Nanobody mutations against a DUF551 domain-containing protein

The target was a DUF551 domain-containing protein from Actinobacillus pleuropneumoniae.

Target sequence: MEVMMNNSKQHNLKKLIPFDADLAIRHRLKCQLRNGDTAYCLYQATNPLVESDSIIGVHFFDDGTETPIHWGANGQWNRISSDGEMLEYRYDIIGMFPGEINNHDWIQVKEQLPTEQGYYLGYSPYWENPYEILQYDEDLGGFLDYQDEITHWQPLTKPPQD

Starting nanobody (numbered sequentially, like the target): EVQLVESGGGLVQPGGSLRLSCAASGFTFSSYEMSWVRQAPGKGLEWVATIDQKGKEKDYVDSVKGRFTISRDNAKKSLYLQMNSLRAEDTAVYYCAKIGPGGGYFDSRGQGTLVTVSS

All structures and binding outcomes here were predicted computationally, not measured.

The first candidate carried binder mutations E33L, D59T and G103L. E33 in CDR1 had packed against and hydrogen-bonded to target Y89 and Y91, and, like D59 in CDR2, formed a salt bridge with target R90. The G103 backbone in CDR3 had bonded to target S52. The set appeared detrimental to predicted binding. No reliable binding mode emerged, so the cause was unclear, and the starting design remained the parent.

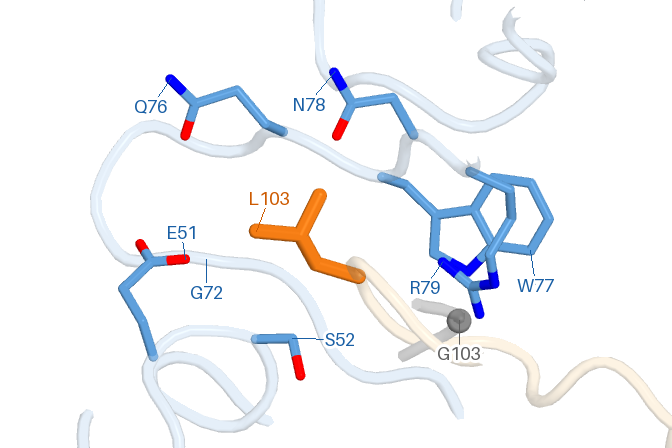
G103L near target S52, W77 and N78, with the old residue gray, the new one orange and target residues blue. In every panel, a dashed line is a polar contact in that particular model; the description keeps to bonds found in a majority of the models.

Next came E33R, E57P and G102Y. Binder E33 and E57 (CDR2) had both touched target R90, while the G102 backbone (CDR3) had hydrogen-bonded to target D53 and N78. The way I read the prediction, this was a loss for binding. The complex was uncertain, but arginine may have repelled target R90, proline may have strained CDR2, or tyrosine may have lacked room.

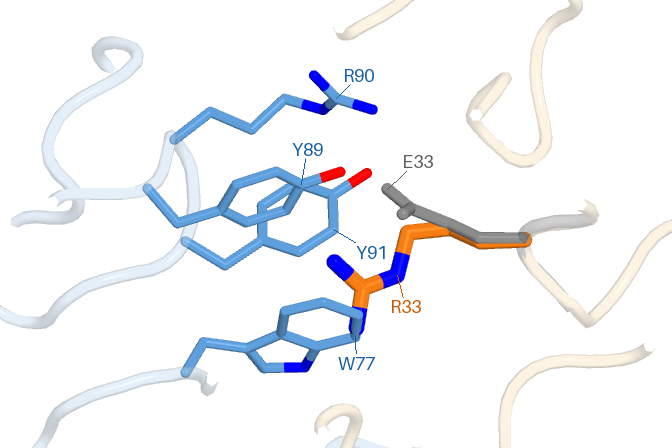
E33R overlaid on the parent's pose, with target W77, Y89, R90 and Y91.

D59T, G102P and F106P altered the binder's aspartate paired with target R90, its glycine bonded to target D53 and N78, and its CDR3 phenylalanine resting on target I80. The combination was a loss for modelled binding. No dependable pose was found. Proline restricts the backbone and has no amide hydrogen, which plausibly suited this backbone-bonded loop poorly.

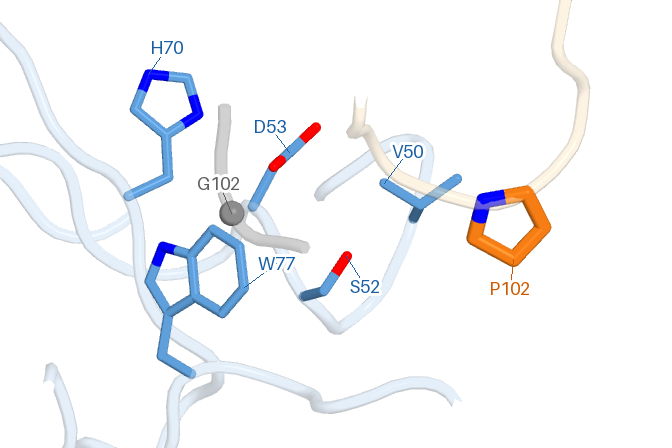
G102P overlaid on the parent's pose, with target S52, D53, H70 and W77.

Another candidate combined S31N, G103N and Y105E. Binder S31 in CDR1 had grazed target T67, G103 had bonded to target S52, and Y105 in CDR3 had lain against target V50 while bonding to target D53. In silico, affinity declined relative to the parent. The new contacts were unresolved, though a glutamate near target D53 could have been repelled.

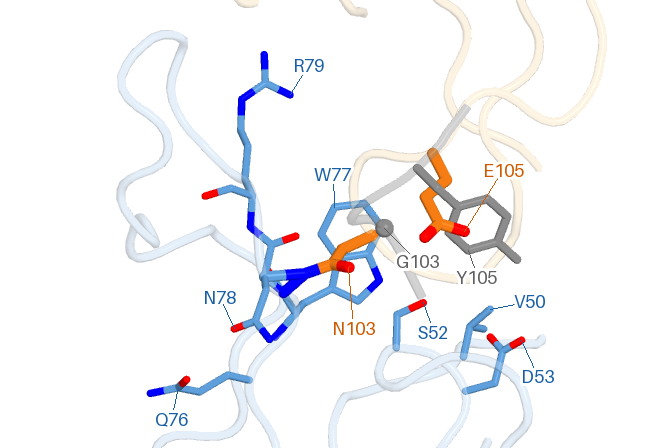
G103N and Y105E with target V50, S52, D53 and N78.

K54R, G102N and G104E followed. Binder K54 in CDR2 had lain against target F61, with a salt bridge to target D63 and a hydrogen bond to target T65. Both glycines had paired with the backbone of target N78. These mutations appeared detrimental to computed binding. The nanobody could not be placed reliably, perhaps because CDR3 needed the small size or flexibility of glycine at 102, although K54R could also have contributed.

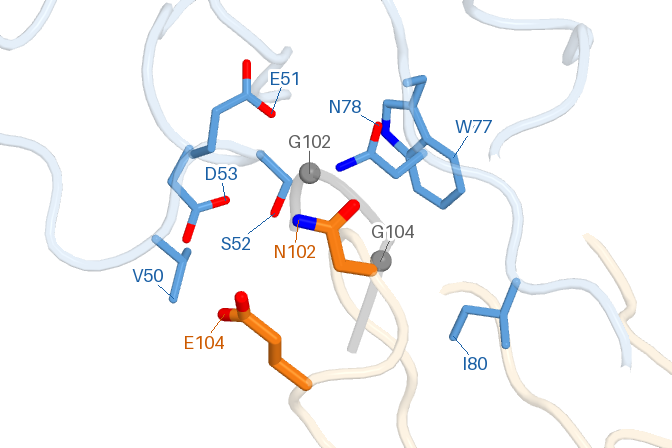
G102N and G104E overlaid on the parent's pose, with target S52, D53, N78 and I80.

The next candidate carried S31F, D52E and P101L. Binder S31 had only brushed target T67, as D52 in CDR2 had target R90 and Y91. P101 in CDR3 had rested on target H70, its backbone bonded to target W77. As I saw it, this was a large predicted gain, and it became the parent.

Binder F31 now packed against target P68, while L101 covered target P68, I69 and H70, keeping the bond to W77 and pairing backbones with H70. Binder E52 stayed peripheral, and E57 gained a salt bridge to target R90. Fuller burial of this largely nonpolar patch probably outweighed the contacts lost between binder G103, Y105 and F106 and target S52, D53 and I80, respectively.

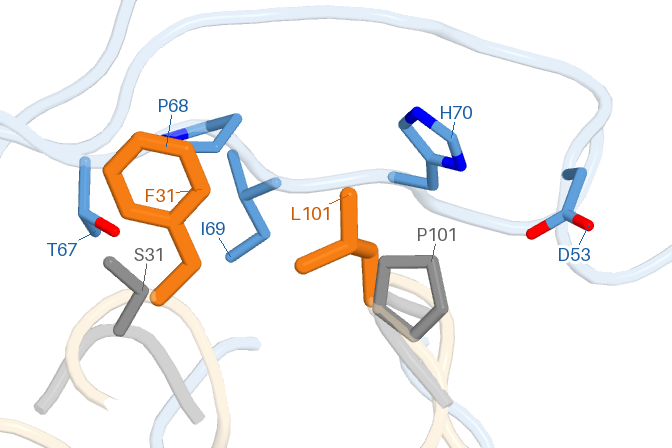
P101L and S31F with target T67, P68, I69 and H70.

G104S alone changed a binder glycine that had paired with the backbone of target N78. It was about binding-neutral in the prediction and was not kept. Serine preserved that pairing, packed against target N78 and hydrogen-bonded to target S52. A small side chain evidently fitted, but the new bond may merely have replaced one to water.

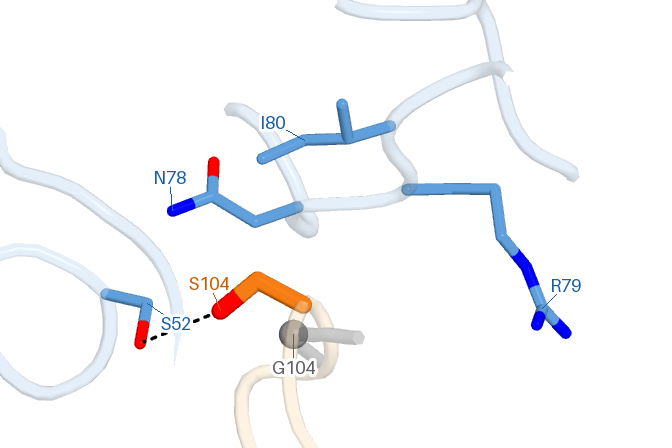
G104S with target S52, N78, R79 and I80.

G104S was then joined by G100S and F106Y, all in CDR3. Binder G100 had skimmed target W77, and F106 had no consistent partner in this parent. In silico, affinity improved, and all three mutations were carried forward. S100 remained marginal, S104 repeated its earlier contacts, and Y106 packed against target I80. Binder G103 also paired backbones with target I80, while binder E52 and Q53 settled against target R90 and Y91, respectively. Since G104S alone had been neutral, the gain probably required one or both of its companions, perhaps through a better-seated loop.

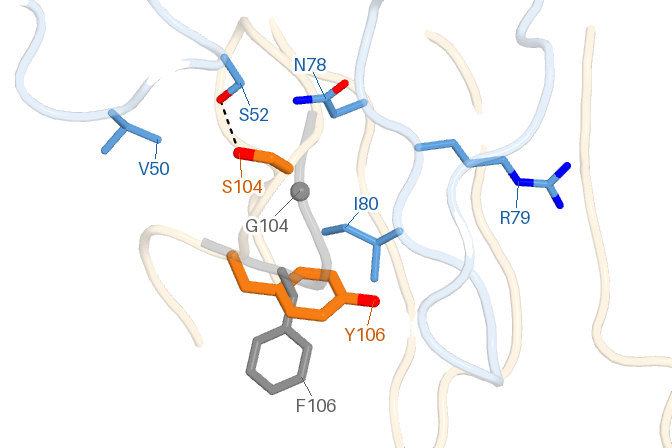
G104S and F106Y with target S52, N78 and I80.

S100I, G102S and Y106F changed binder residues that had, respectively, grazed target W77, paired with target N78 and leaned on target I80. They appeared strongly detrimental to predicted binding. No trustworthy complex resulted. Added bulk at 100 or 102 may have displaced CDR3, and the missing tyrosine hydroxyl may also have mattered.

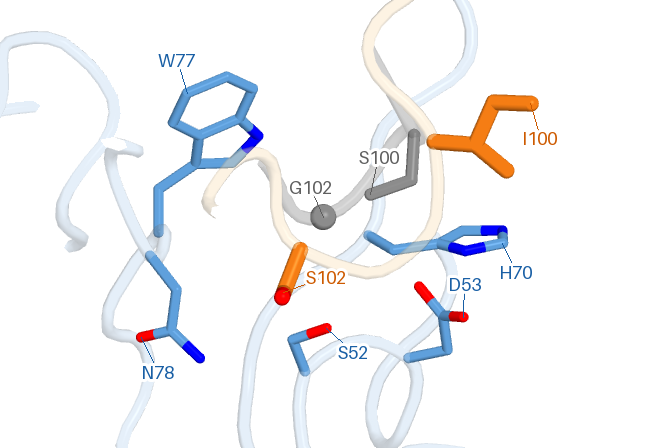
G102S and S100I overlaid on the parent's pose, with target D53, H70, W77 and N78.

F31N, E33K and E57Q came next. Binder F31 had covered target P68, E33 had engaged target Y89, R90 and Y91, and E57 had formed a salt bridge with that same arginine. To my eye, this was a large loss for modelled binding. The nanobody adopted a different pose, in which none of the new residues held a steady contact. Stripping acids from around target R90 while adding a positive charge and removing an aromatic ring probably undermined the original arrangement.

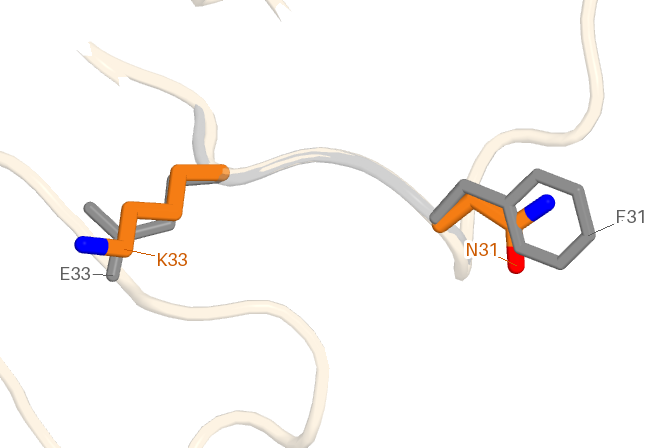
E33K and F31N, with the parent overlaid on the candidate's pose and no target residue drawn.

K54F alone replaced the binder lysine that had touched target F61, D63 and T65. It was a large loss for predicted binding, and left no credible pose. Phenylalanine could in principle have packed against target F61, but could supply neither the salt bridge nor the hydrogen bond, suggesting that lysine's charged tip or slender shape mattered.

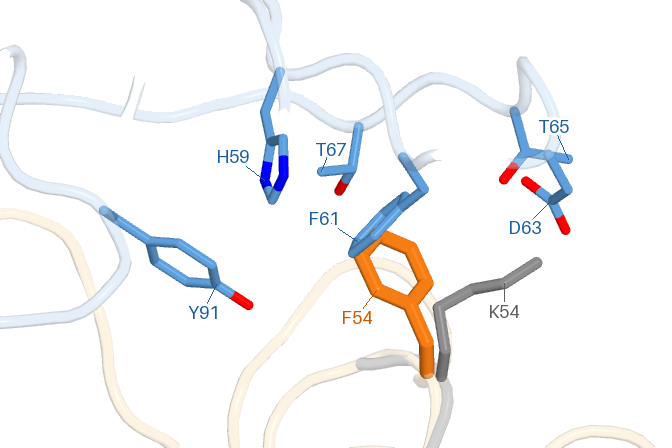
K54F overlaid on the parent's pose, with target F61, D63 and T65.

Another candidate carried E33V, E52Q and G102W. Binder E33 had contacted target Y89, R90 and Y91, E52 had rested against target R90, and G102 had paired with target N78. Computed affinity fell far below the parent's. The binding mode was unresolved, but tryptophan in a glycine's space was a plausible cause, consistent with the other mutations at 102.

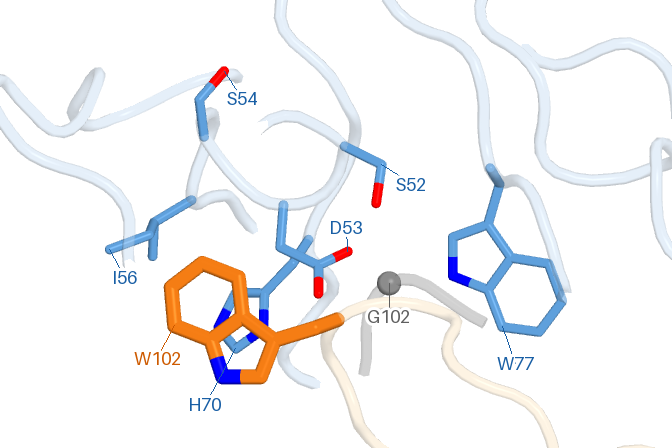
G102W with target S52, D53, H70 and W77.

F31S, L101P and Y106F restored starting residues where the binder had packed against target P68, the P68–H70 stretch and I80, respectively. The reversions appeared strongly detrimental to modelled binding. S31 merely brushed target T67, P101 kept its backbone bonds but no longer covered target P68, and F106 lost its hold on target I80. Binder G103 lost its backbone pairing, and E52 and Q53 their added packing. This supported a joint contribution from F31, L101 and Y106 without separating them.

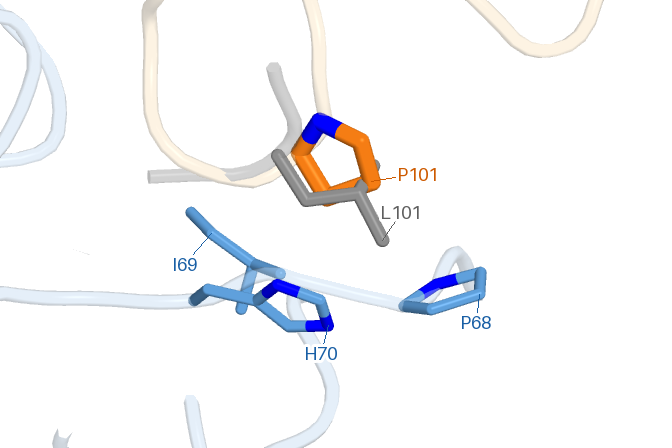
L101P with target P68, I69 and H70.

T50F, D59W and S104T followed. Binder T50 in CDR2 had lightly touched target Y89 and R90, D59 had packed against target R79 and paired with R90, and S104 had bonded to target S52 and N78. As I read the prediction, this was a non-event for binding, and the parent stayed. F50 packed against target R79 and L87, and W59 against target R90, while T104 held target S52 but released N78. Nearby contacts also shifted, with binder E33 gaining a salt bridge to target R79. The gains seemingly offset the lost polar bonds.

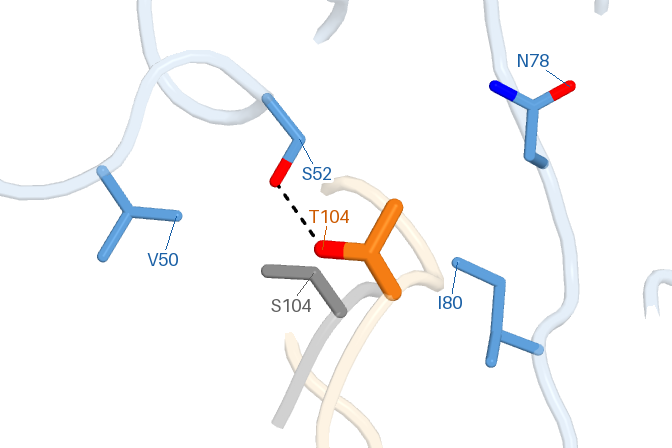
S104T with target V50, S52, N78 and I80.

F31H, E57R and L101F changed the binder's pair of residues over target P68–H70 and a glutamate bridged to target R90. The set was a large loss for computed binding, with no convincing placement of the nanobody. Arginine may have repelled target R90, while polar histidine and rigid phenylalanine may have fitted the patch less well.

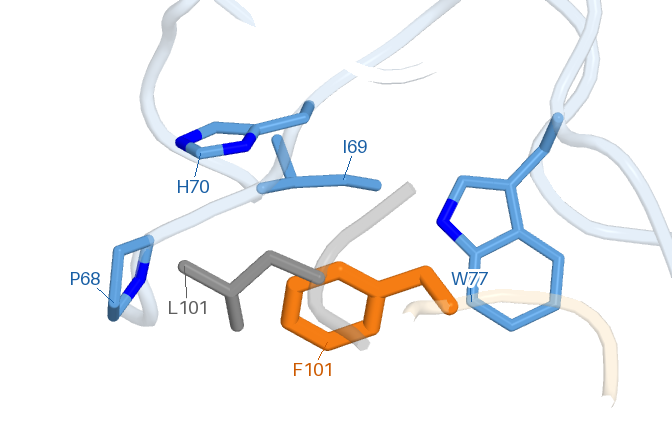
L101F overlaid on the parent's pose, with target P68, I69, H70 and W77.

E33L alone replaced the binder glutamate that had hydrogen-bonded to target Y89 and Y91 and formed a salt bridge with target R90. In silico, affinity improved greatly over the parent, and the mutation was kept. L33 packed against target W77 and Y89, and binder framework residues L45 and W47 gained backbone hydrogen bonds to target D83 and S82. Binder G102 lost its pairing with target N78, and E52 and S104 lost some packing.

Leucine probably suited these aromatic surroundings because it avoided the cost of partly burying a charge. The first candidate had also contained E33L, so its predicted loss likely reflected D59T, G103L or the different parent.

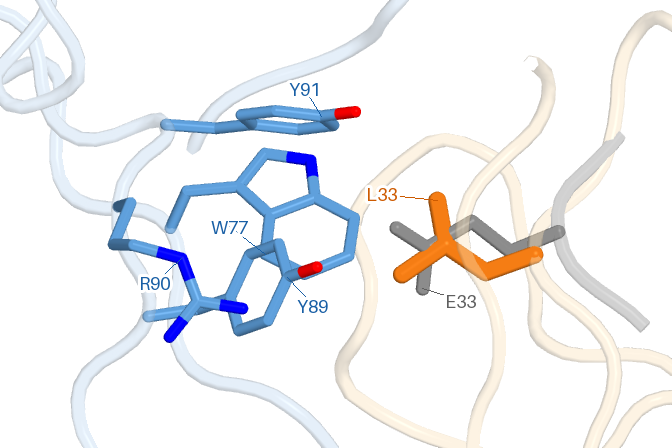
E33L with target W77, Y89, R90 and Y91.

That candidate was the best overall and was predicted to bind far better than the start. It carried S31F, E33L, D52E, G100S, P101L, G104S and F106Y.

Final nanobody: EVQLVESGGGLVQPGGSLRLSCAASGFTFSFYLMSWVRQAPGKGLEWVATIEQKGKEKDYVDSVKGRFTISRDNAKKSLYLQMNSLRAEDTAVYYCAKISLGGSYYDSRGQGTLVTVSS

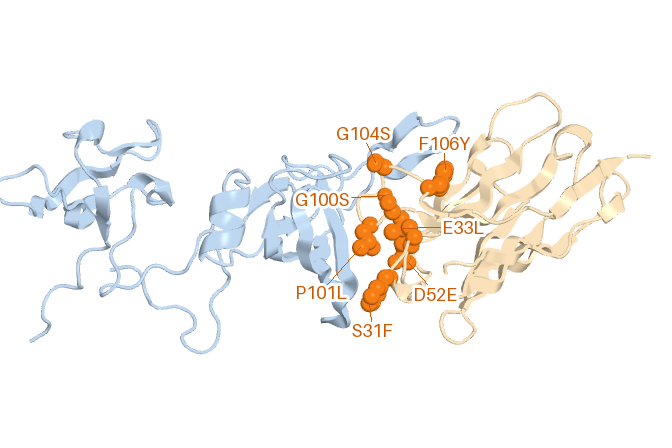
The final complex, with the target pale blue, the binder pale orange and side chains differing from the start as orange spheres.

Overall, the predictions favored hydrophobic binder side chains at 31 and 101 (phenylalanine and leucine) over target P68–H70, and leucine at 33 against target W77 and Y89. CDR2 supplied complementary charges: K54 and K56 faced target D63 and D62, while E57 and D59 faced target R90, although D59 was replaceable in one combination. In CDR3, G103 paired with the backbone of target I80, a small hydroxyl side chain at 104 reached target S52, and tyrosines at 105 and 106 both packed and hydrogen-bonded, at target V50 and D53 and at target I80. Binder W47, T50 and I99 gathered around target R79.

The predictions disfavored phenylalanine at binder position 54. They also argued against positive charges at 33 or 57 and against replacing G102 or G103, though those changes were only ever tested alongside others.